# Reading a minibinder's interface with a Bartonella toxin

The starting design was an 88-residue helical minibinder that lay with three helices and a loop against a Bartonella RelE/ParE family toxin.

Target: MAYQLTPQAEQDLEEIWHFGAQTWSENQADKYLDELVSVFELISIMPNLAPLRHNFEPPVHIHVHHQHVIIYNLVGENIVIIRILGGKQNWPVLLKELDF

Starting design: MDEDFEEEFEEFLEELEELFRAYAGRPIEELLDAAGAFINAFLERLLGDDFDADEEEEVQDRMFDALERLGARFRPEDAEEFRRLFRR

Folding the sequences together gives this model.
Amino acid sequence: MAYQLTPQAEQDLEEIWHFGAQTWSENQADKYLDELVSVFELISIMPNLAPLRHNFEPPVHIHVHHQHVIIYNLVGENIVIIRILGGKQNWPVLLKELDF
Amino acid sequence: MDEDFEEEFEEFLEELEELFRAYAGRPIEELLDAAGAFINAFLERLLGDDFDADEEEEVQDRMFDALERLGARFRPEDAEEFRRLFRR
Repeated sequence: MAYQLTPQAEQDLEEIWHFGAQTWSENQADKYLDELVSVFELISIMPNLAPLRHNFEPPVHIHVHHQHVIIYNLVGENIVIIRILGGKQNWPVLLKELDF
Repeated sequence: MDEDFEEEFEEFLEELEELFRAYAGRPIEELLDAAGAFINAFLERLLGDDFDADEEEEVQDRMFDALERLGARFRPEDAEEFRRLFRR
């Protein structure tokens, strides 16, 4: 399958990169971004590894990677990466801000 | 994880190994599709909606470690791909 990011997920990546660059270094931020992209590729190959979570509306898949959660769904033949949120963020509230 | 989950997980890993044997010689894509469906069914059965993020990550780490080891054992020509996909 192929994957794509929502505009909000693209913004999430930018914010993650900027935080990493400010906290550690640009080189470390680049490496972590490369890791996240590798996780998107894995999700595209095995989209059902993370079970569908029905306590969200709509239901979503949630994949944990270090300090972040990757929230995605399958739309047709594509993976849509909806958000990439920090583990301490209030993602139930943040997910309500999505246009559902 | 409680003792019942650990017993179920060990039994599942034996079944996952049998899946790798059954897919010997098949394209890696077919193996990964089958393994993904098999893992999904296990996780949906045993992990409910009231998951703990730390618990989920622990199970995922153990599953990825198992997939990497099974890849190295049963698919030596694909071992680097398994390592790349499932390294944590």

Binder helix 2 ran along the target's Ile45 to Pro51 stretch, and the following loop met target Arg53 and Trp91. Helix 3 crossed the strand carrying target His63 and Val64, while helix 4 covered target Leu42 and Met46. All structures and binding effects here were computed, not measured.

## The hydrophobic contacts and their polar neighbours

The variant I39W, F51W, Q60Y was predicted to impair binding. Binder Trp39 and Tyr60 hydrogen-bonded to the backbone of target Leu49, but Trp51 lost Phe51's packing on target Arg53, Ile62 and Trp91. The new bonds may not have repaid that loss.

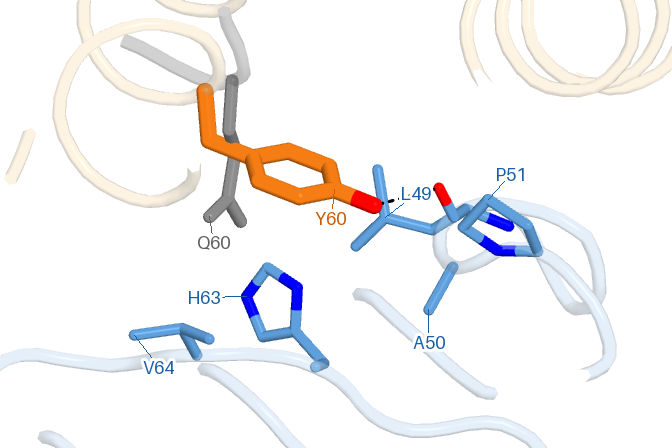
Q60Y near target Leu49 and His63, with the old side chain gray, the new one orange and target residues blue. Dashes in these pictures mark polar contacts in a single prediction; some don't hold up in repeat predictions, and the text doesn't count them.

With N40L, L47A and F64W, predicted affinity fell sharply. Binder Leu40 still touched target Asn48 but lacked asparagine's amide for bonding to its backbone, a plausible cost. Binder Trp64 kept the contacts with target Leu42 and Leu49, adding His63.

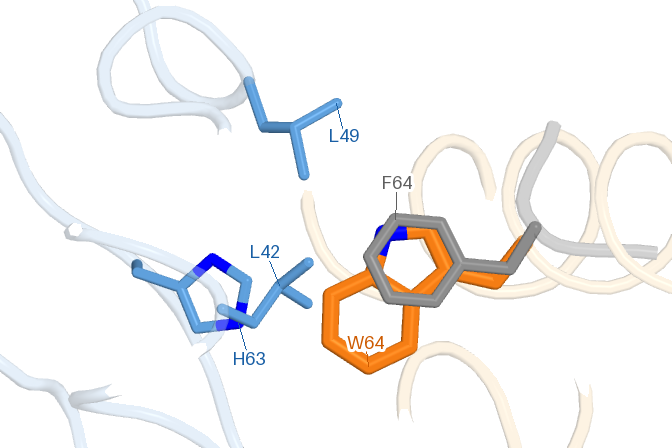
F64W beside target Leu42, Leu49 and His63.

D33P, N40T and E44L were expected to hurt badly, and the complex could not be placed reliably. Proline may have disturbed binder helix 2, and the shorter Thr40 may not have reached target Asn48.

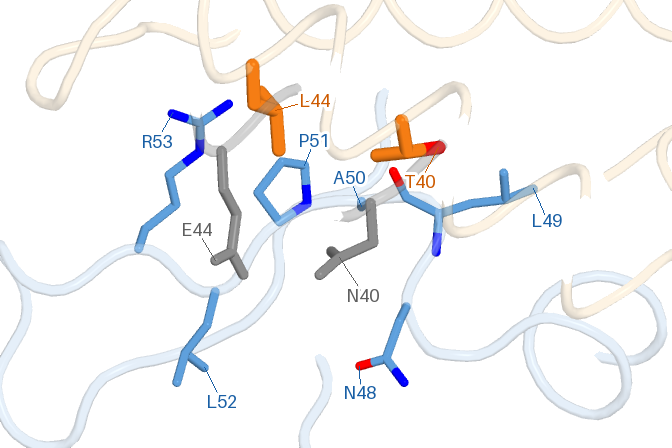
N40T and E44L overlaid on the earlier pose, near target Asn48 and Pro51.

The combination A53D, L85W, R88Y also scored far below the start in predicted binding, with no dependable arrangement. Tryptophan may have been too bulky where binder Leu85 had rested on target Leu42.

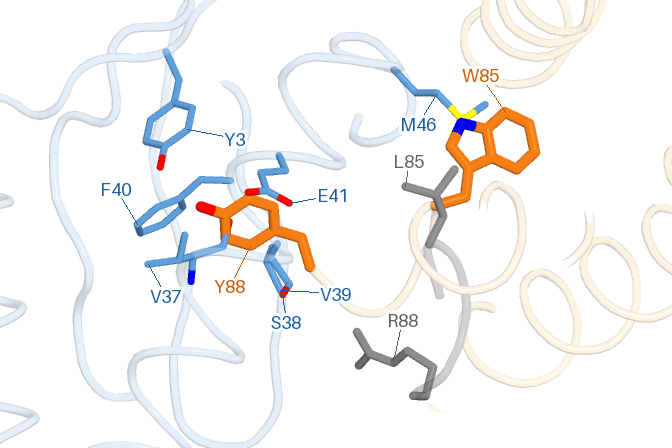
R88Y and L85W overlaid on the earlier pose, near target Ser38, Glu41 and Met46.

## The loop and helix 3

G48K, F51V and E57T were expected to reduce affinity greatly. The binder shifted, its residue 48 lost a backbone hydrogen bond to target Arg53, and Val51 made no lasting contact. Valine was probably too small to span target Arg53, Ile62 and Trp91.

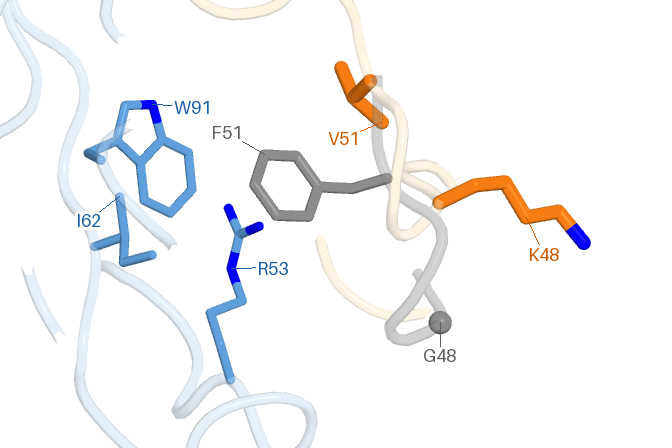
F51V and G48K near target Arg53, Ile62 and Trp91.

Predicted affinity rose with A37E, A53V and E56V, and this variant became the working design. Binder Glu37 gained a hydrogen bond to target Asn48. Binder Val53 packed on target Val64, Gly87 and Trp91, while Val56 traded a salt bridge with target Arg53 for contact with Val64. Burying that nonpolar patch plausibly helped, though no swap was tested alone.

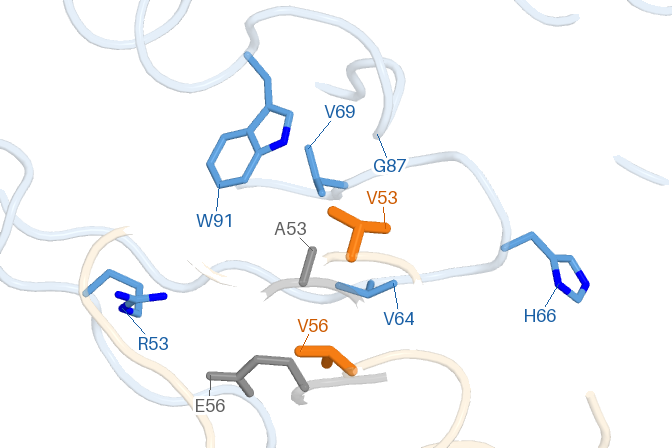
A53V and E56V near target Arg53, Val64, Gly87 and Trp91.

L43H, E57Y and L85I were predicted to impair binding severely. Binder Tyr57 lay along target Val64, His65 and His66, and His43 stayed on target Pro51. However, binder residue 85 moved from target Leu42 to Ile45, and binder Gly48 and Phe51 both let go of target Arg53.

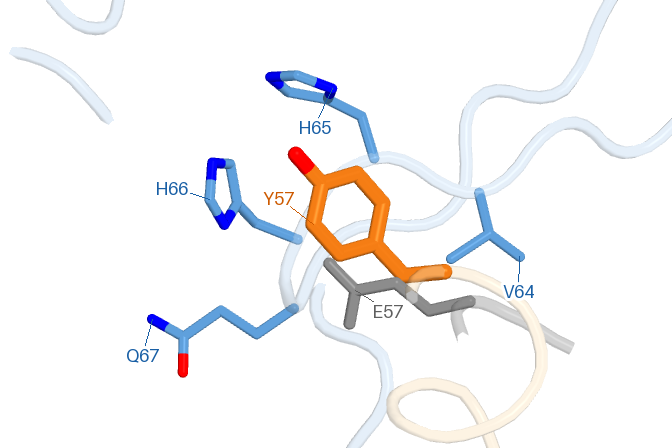
E57Y beside target Val64, His65 and His66.

## Helix 4 and the loop

E81Y, R84I and R88H left predicted affinity about the same and were not kept. Binder Ile84 gave up the salt bridge to target Glu41, Tyr81 only grazed target Ile45, and binder Arg87 gained a hydrogen bond to target Ser38. The bridge therefore seemed replaceable.

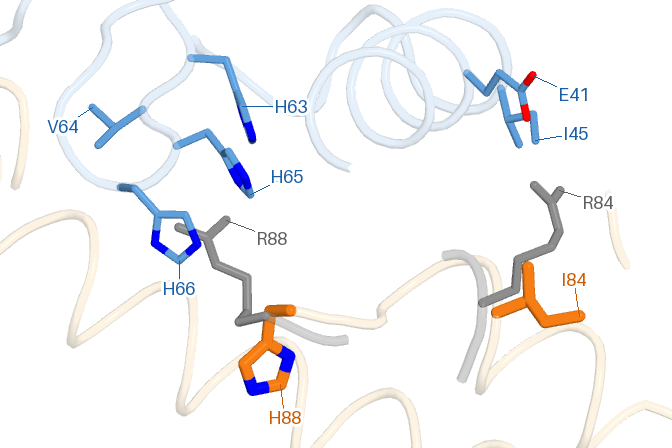
R88H and R84I near target Glu41, Ile45 and His66.

Predicted affinity dropped steeply for I39T, G48A and L85M. Binder Thr39 and Ala48 preserved their predecessors' contacts, but Met85 settled on target Ile45 instead of Leu42, and the bridge to target Glu41 disappeared. Helix 4 may have been seated less well.

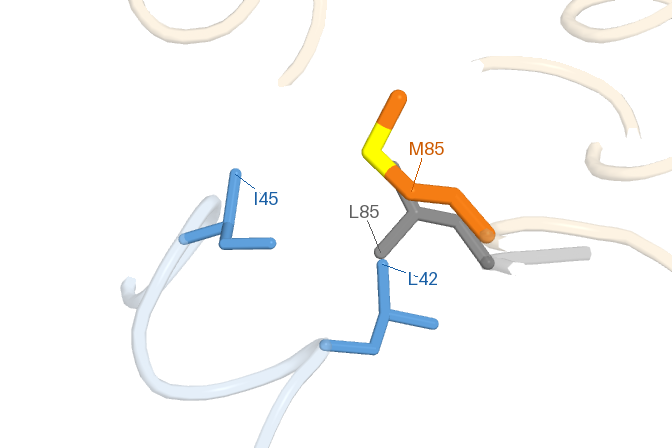
L85M near target Leu42 and Ile45.

G48A, L85Y and F86A were expected to hurt greatly, and no trustworthy pose emerged. Binder Leu85 and Phe86 had together covered target Leu42, so enlarging one while truncating the other probably spoiled the fit.

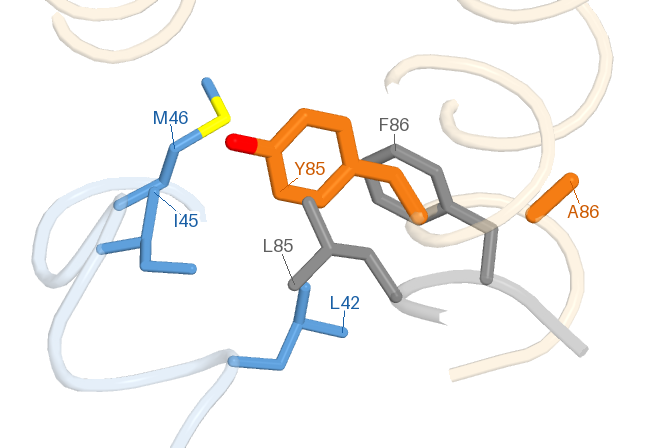
L85Y and F86A near target Leu42, Ile45 and Met46.

In predicted binding, Q60L, L85I and R88F scored far below the working design, with the binder's placement again uncertain. Leucine could not reproduce binder Gln60's hydrogen bond to the backbone of target Val64, one possible cause.

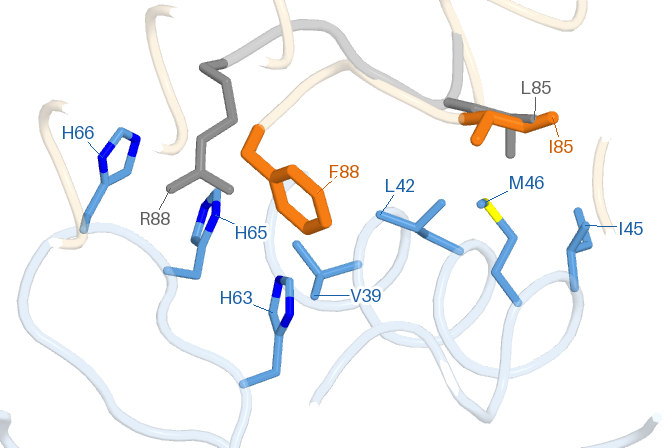
R88F and L85I overlaid on the earlier pose, near target Leu42, Ile45 and His65.

L47E, F51Y and F86I were expected to reduce affinity substantially. Binder Glu47 formed a salt bridge with target Arg53, but Gly48 lost its bond there. Binder Tyr51 no longer reached target Ile62, and Ile86 left target Met46 and only brushed Leu42. One ion pair apparently could not offset this.

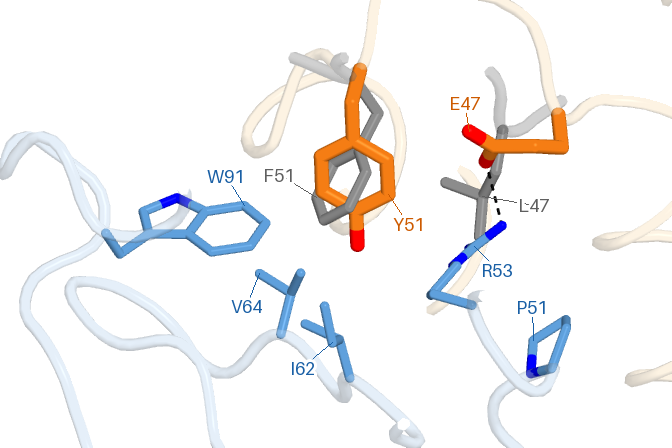
F51Y and L47E near target Arg53, Ile62 and Trp91.

## Helix 2 and the flanking contacts

For A35F, N40M and L85V, predicted affinity fell a long way. Binder Phe35 added little contact, and Met40 lost the hydrogen bond to the backbone of target Asn48. Binder Val85 and Phe86 both came off target Leu42, probably exposing that hydrophobic spot.

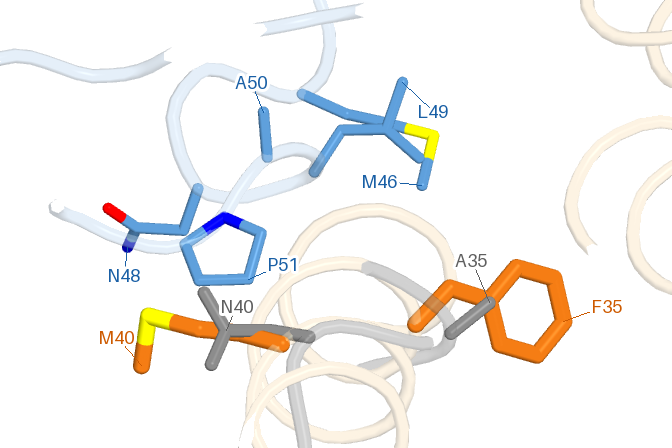
N40M and A35F near target Met46, Asn48 and Pro51.

D33L, E57Y and R88A were predicted to improve binding, and joined the working design. Binder Leu33 found nonpolar contact on target Pro47, while Ala88 replaced an arginine that had hardly been engaged. Binder Tyr57 extended Glu57's packing to target His65 and kept a hydrogen bond to His66. Tyrosine had made the same contacts alongside L43H and L85I, suggesting that those companions caused the earlier decline.

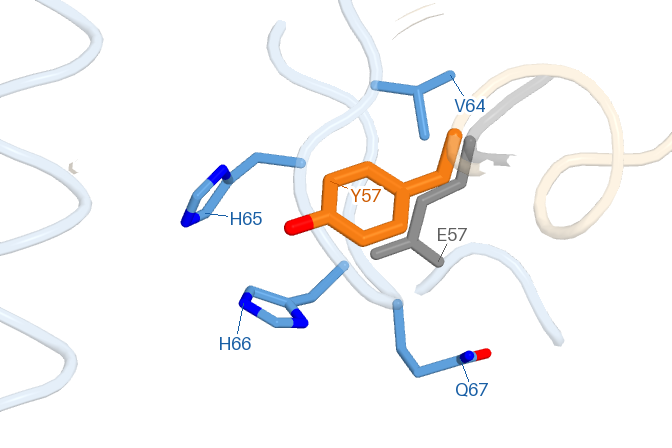
E57Y against target Val64, His65 and His66.

G36N, L47A and Q60K were expected to hurt considerably. Binder Asn36 bonded to the backbone of target Asn48, but binder Leu33 and Glu37 lost their contacts, perhaps displaced by a side chain where glycine had none. Binder Lys60 bonded to target His63 instead of Val64.

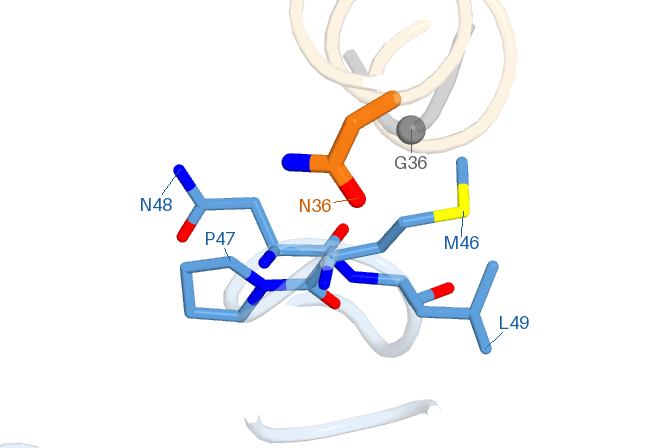
G36N beside target Met46, Pro47, Asn48 and Leu49.

With E37L, L85F and F86W, predicted affinity plunged and no reliable complex was found. Binder Leu37 could not hydrogen-bond to target Asn48, and two enlarged side chains may have crowded target Leu42.

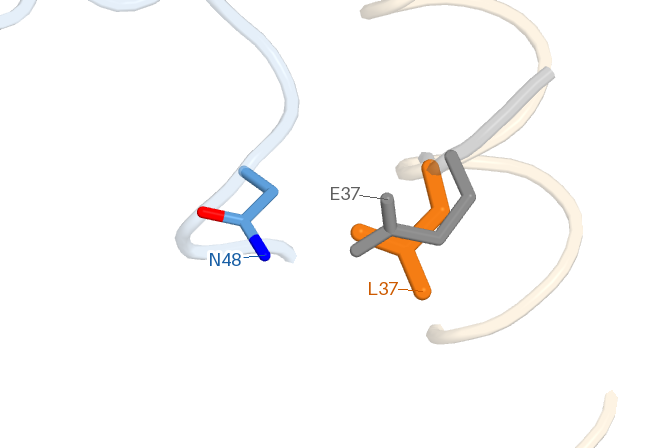
E37L overlaid on the earlier pose, beside target Asn48.

I39L, R84M and F86P were predicted to impair binding heavily, leaving the pose unresolved. Proline removed the binder ring that had covered target Leu42 and Met46, and may also have distorted helix 4.

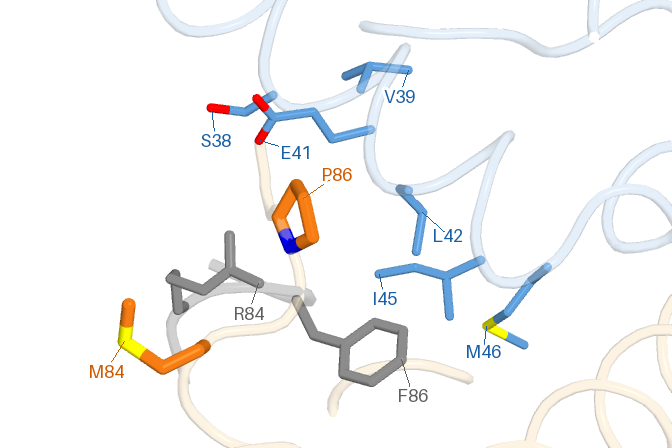
F86P and R84M overlaid on the earlier pose, near target Glu41, Leu42 and Met46.

## What the target wants

The best design carried D33L, A37E, A53V, E56V, E57Y and R88A. It scored above the start in predicted binding, with a confidently modelled interface.

Final design: MDEDFEEEFEEFLEELEELFRAYAGRPIEELLLAAGEFINAFLERLLGDDFDVDEVYEVQDRMFDALERLGARFRPEDAEEFRRLFRA

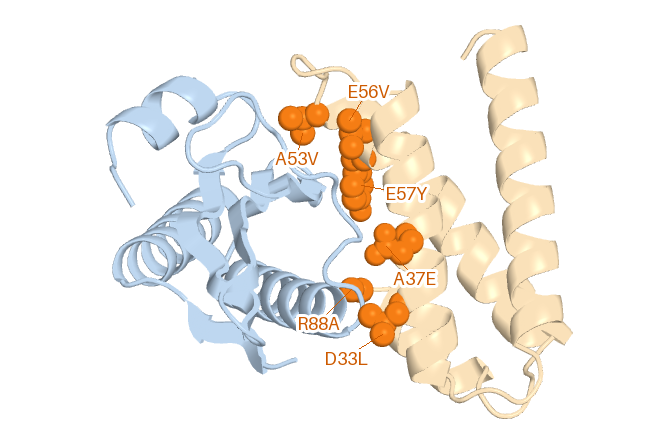
The final complex, with the target pale blue, the binder pale orange and side chains changed from the start as orange spheres.

Because swaps always came in groups, preferences at single positions remained inferences. The predictions favored keeping binder Phe64, Leu85 and Phe86 over target Leu42, Ile39 on target Leu49, Leu43 on target Pro51, and Phe51 between target Arg53 and Trp91. They also favored polar groups where hydrogen bonds were available: binder Glu37 and Asn40 at target Asn48, and Gln60 at the backbone of target Val64.

Predicted gains accompanied added packing around this core: binder valines at 53 and 56 near target Gly87 and Val64, tyrosine at 57 along target His65 and His66, and leucine at 33 on target Pro47. The predictions argued against resizing or reshaping binder residues 51, 85 and 86, replacing its glycines at 36 and 48, putting proline in its helices, or giving up established packing for a new polar contact.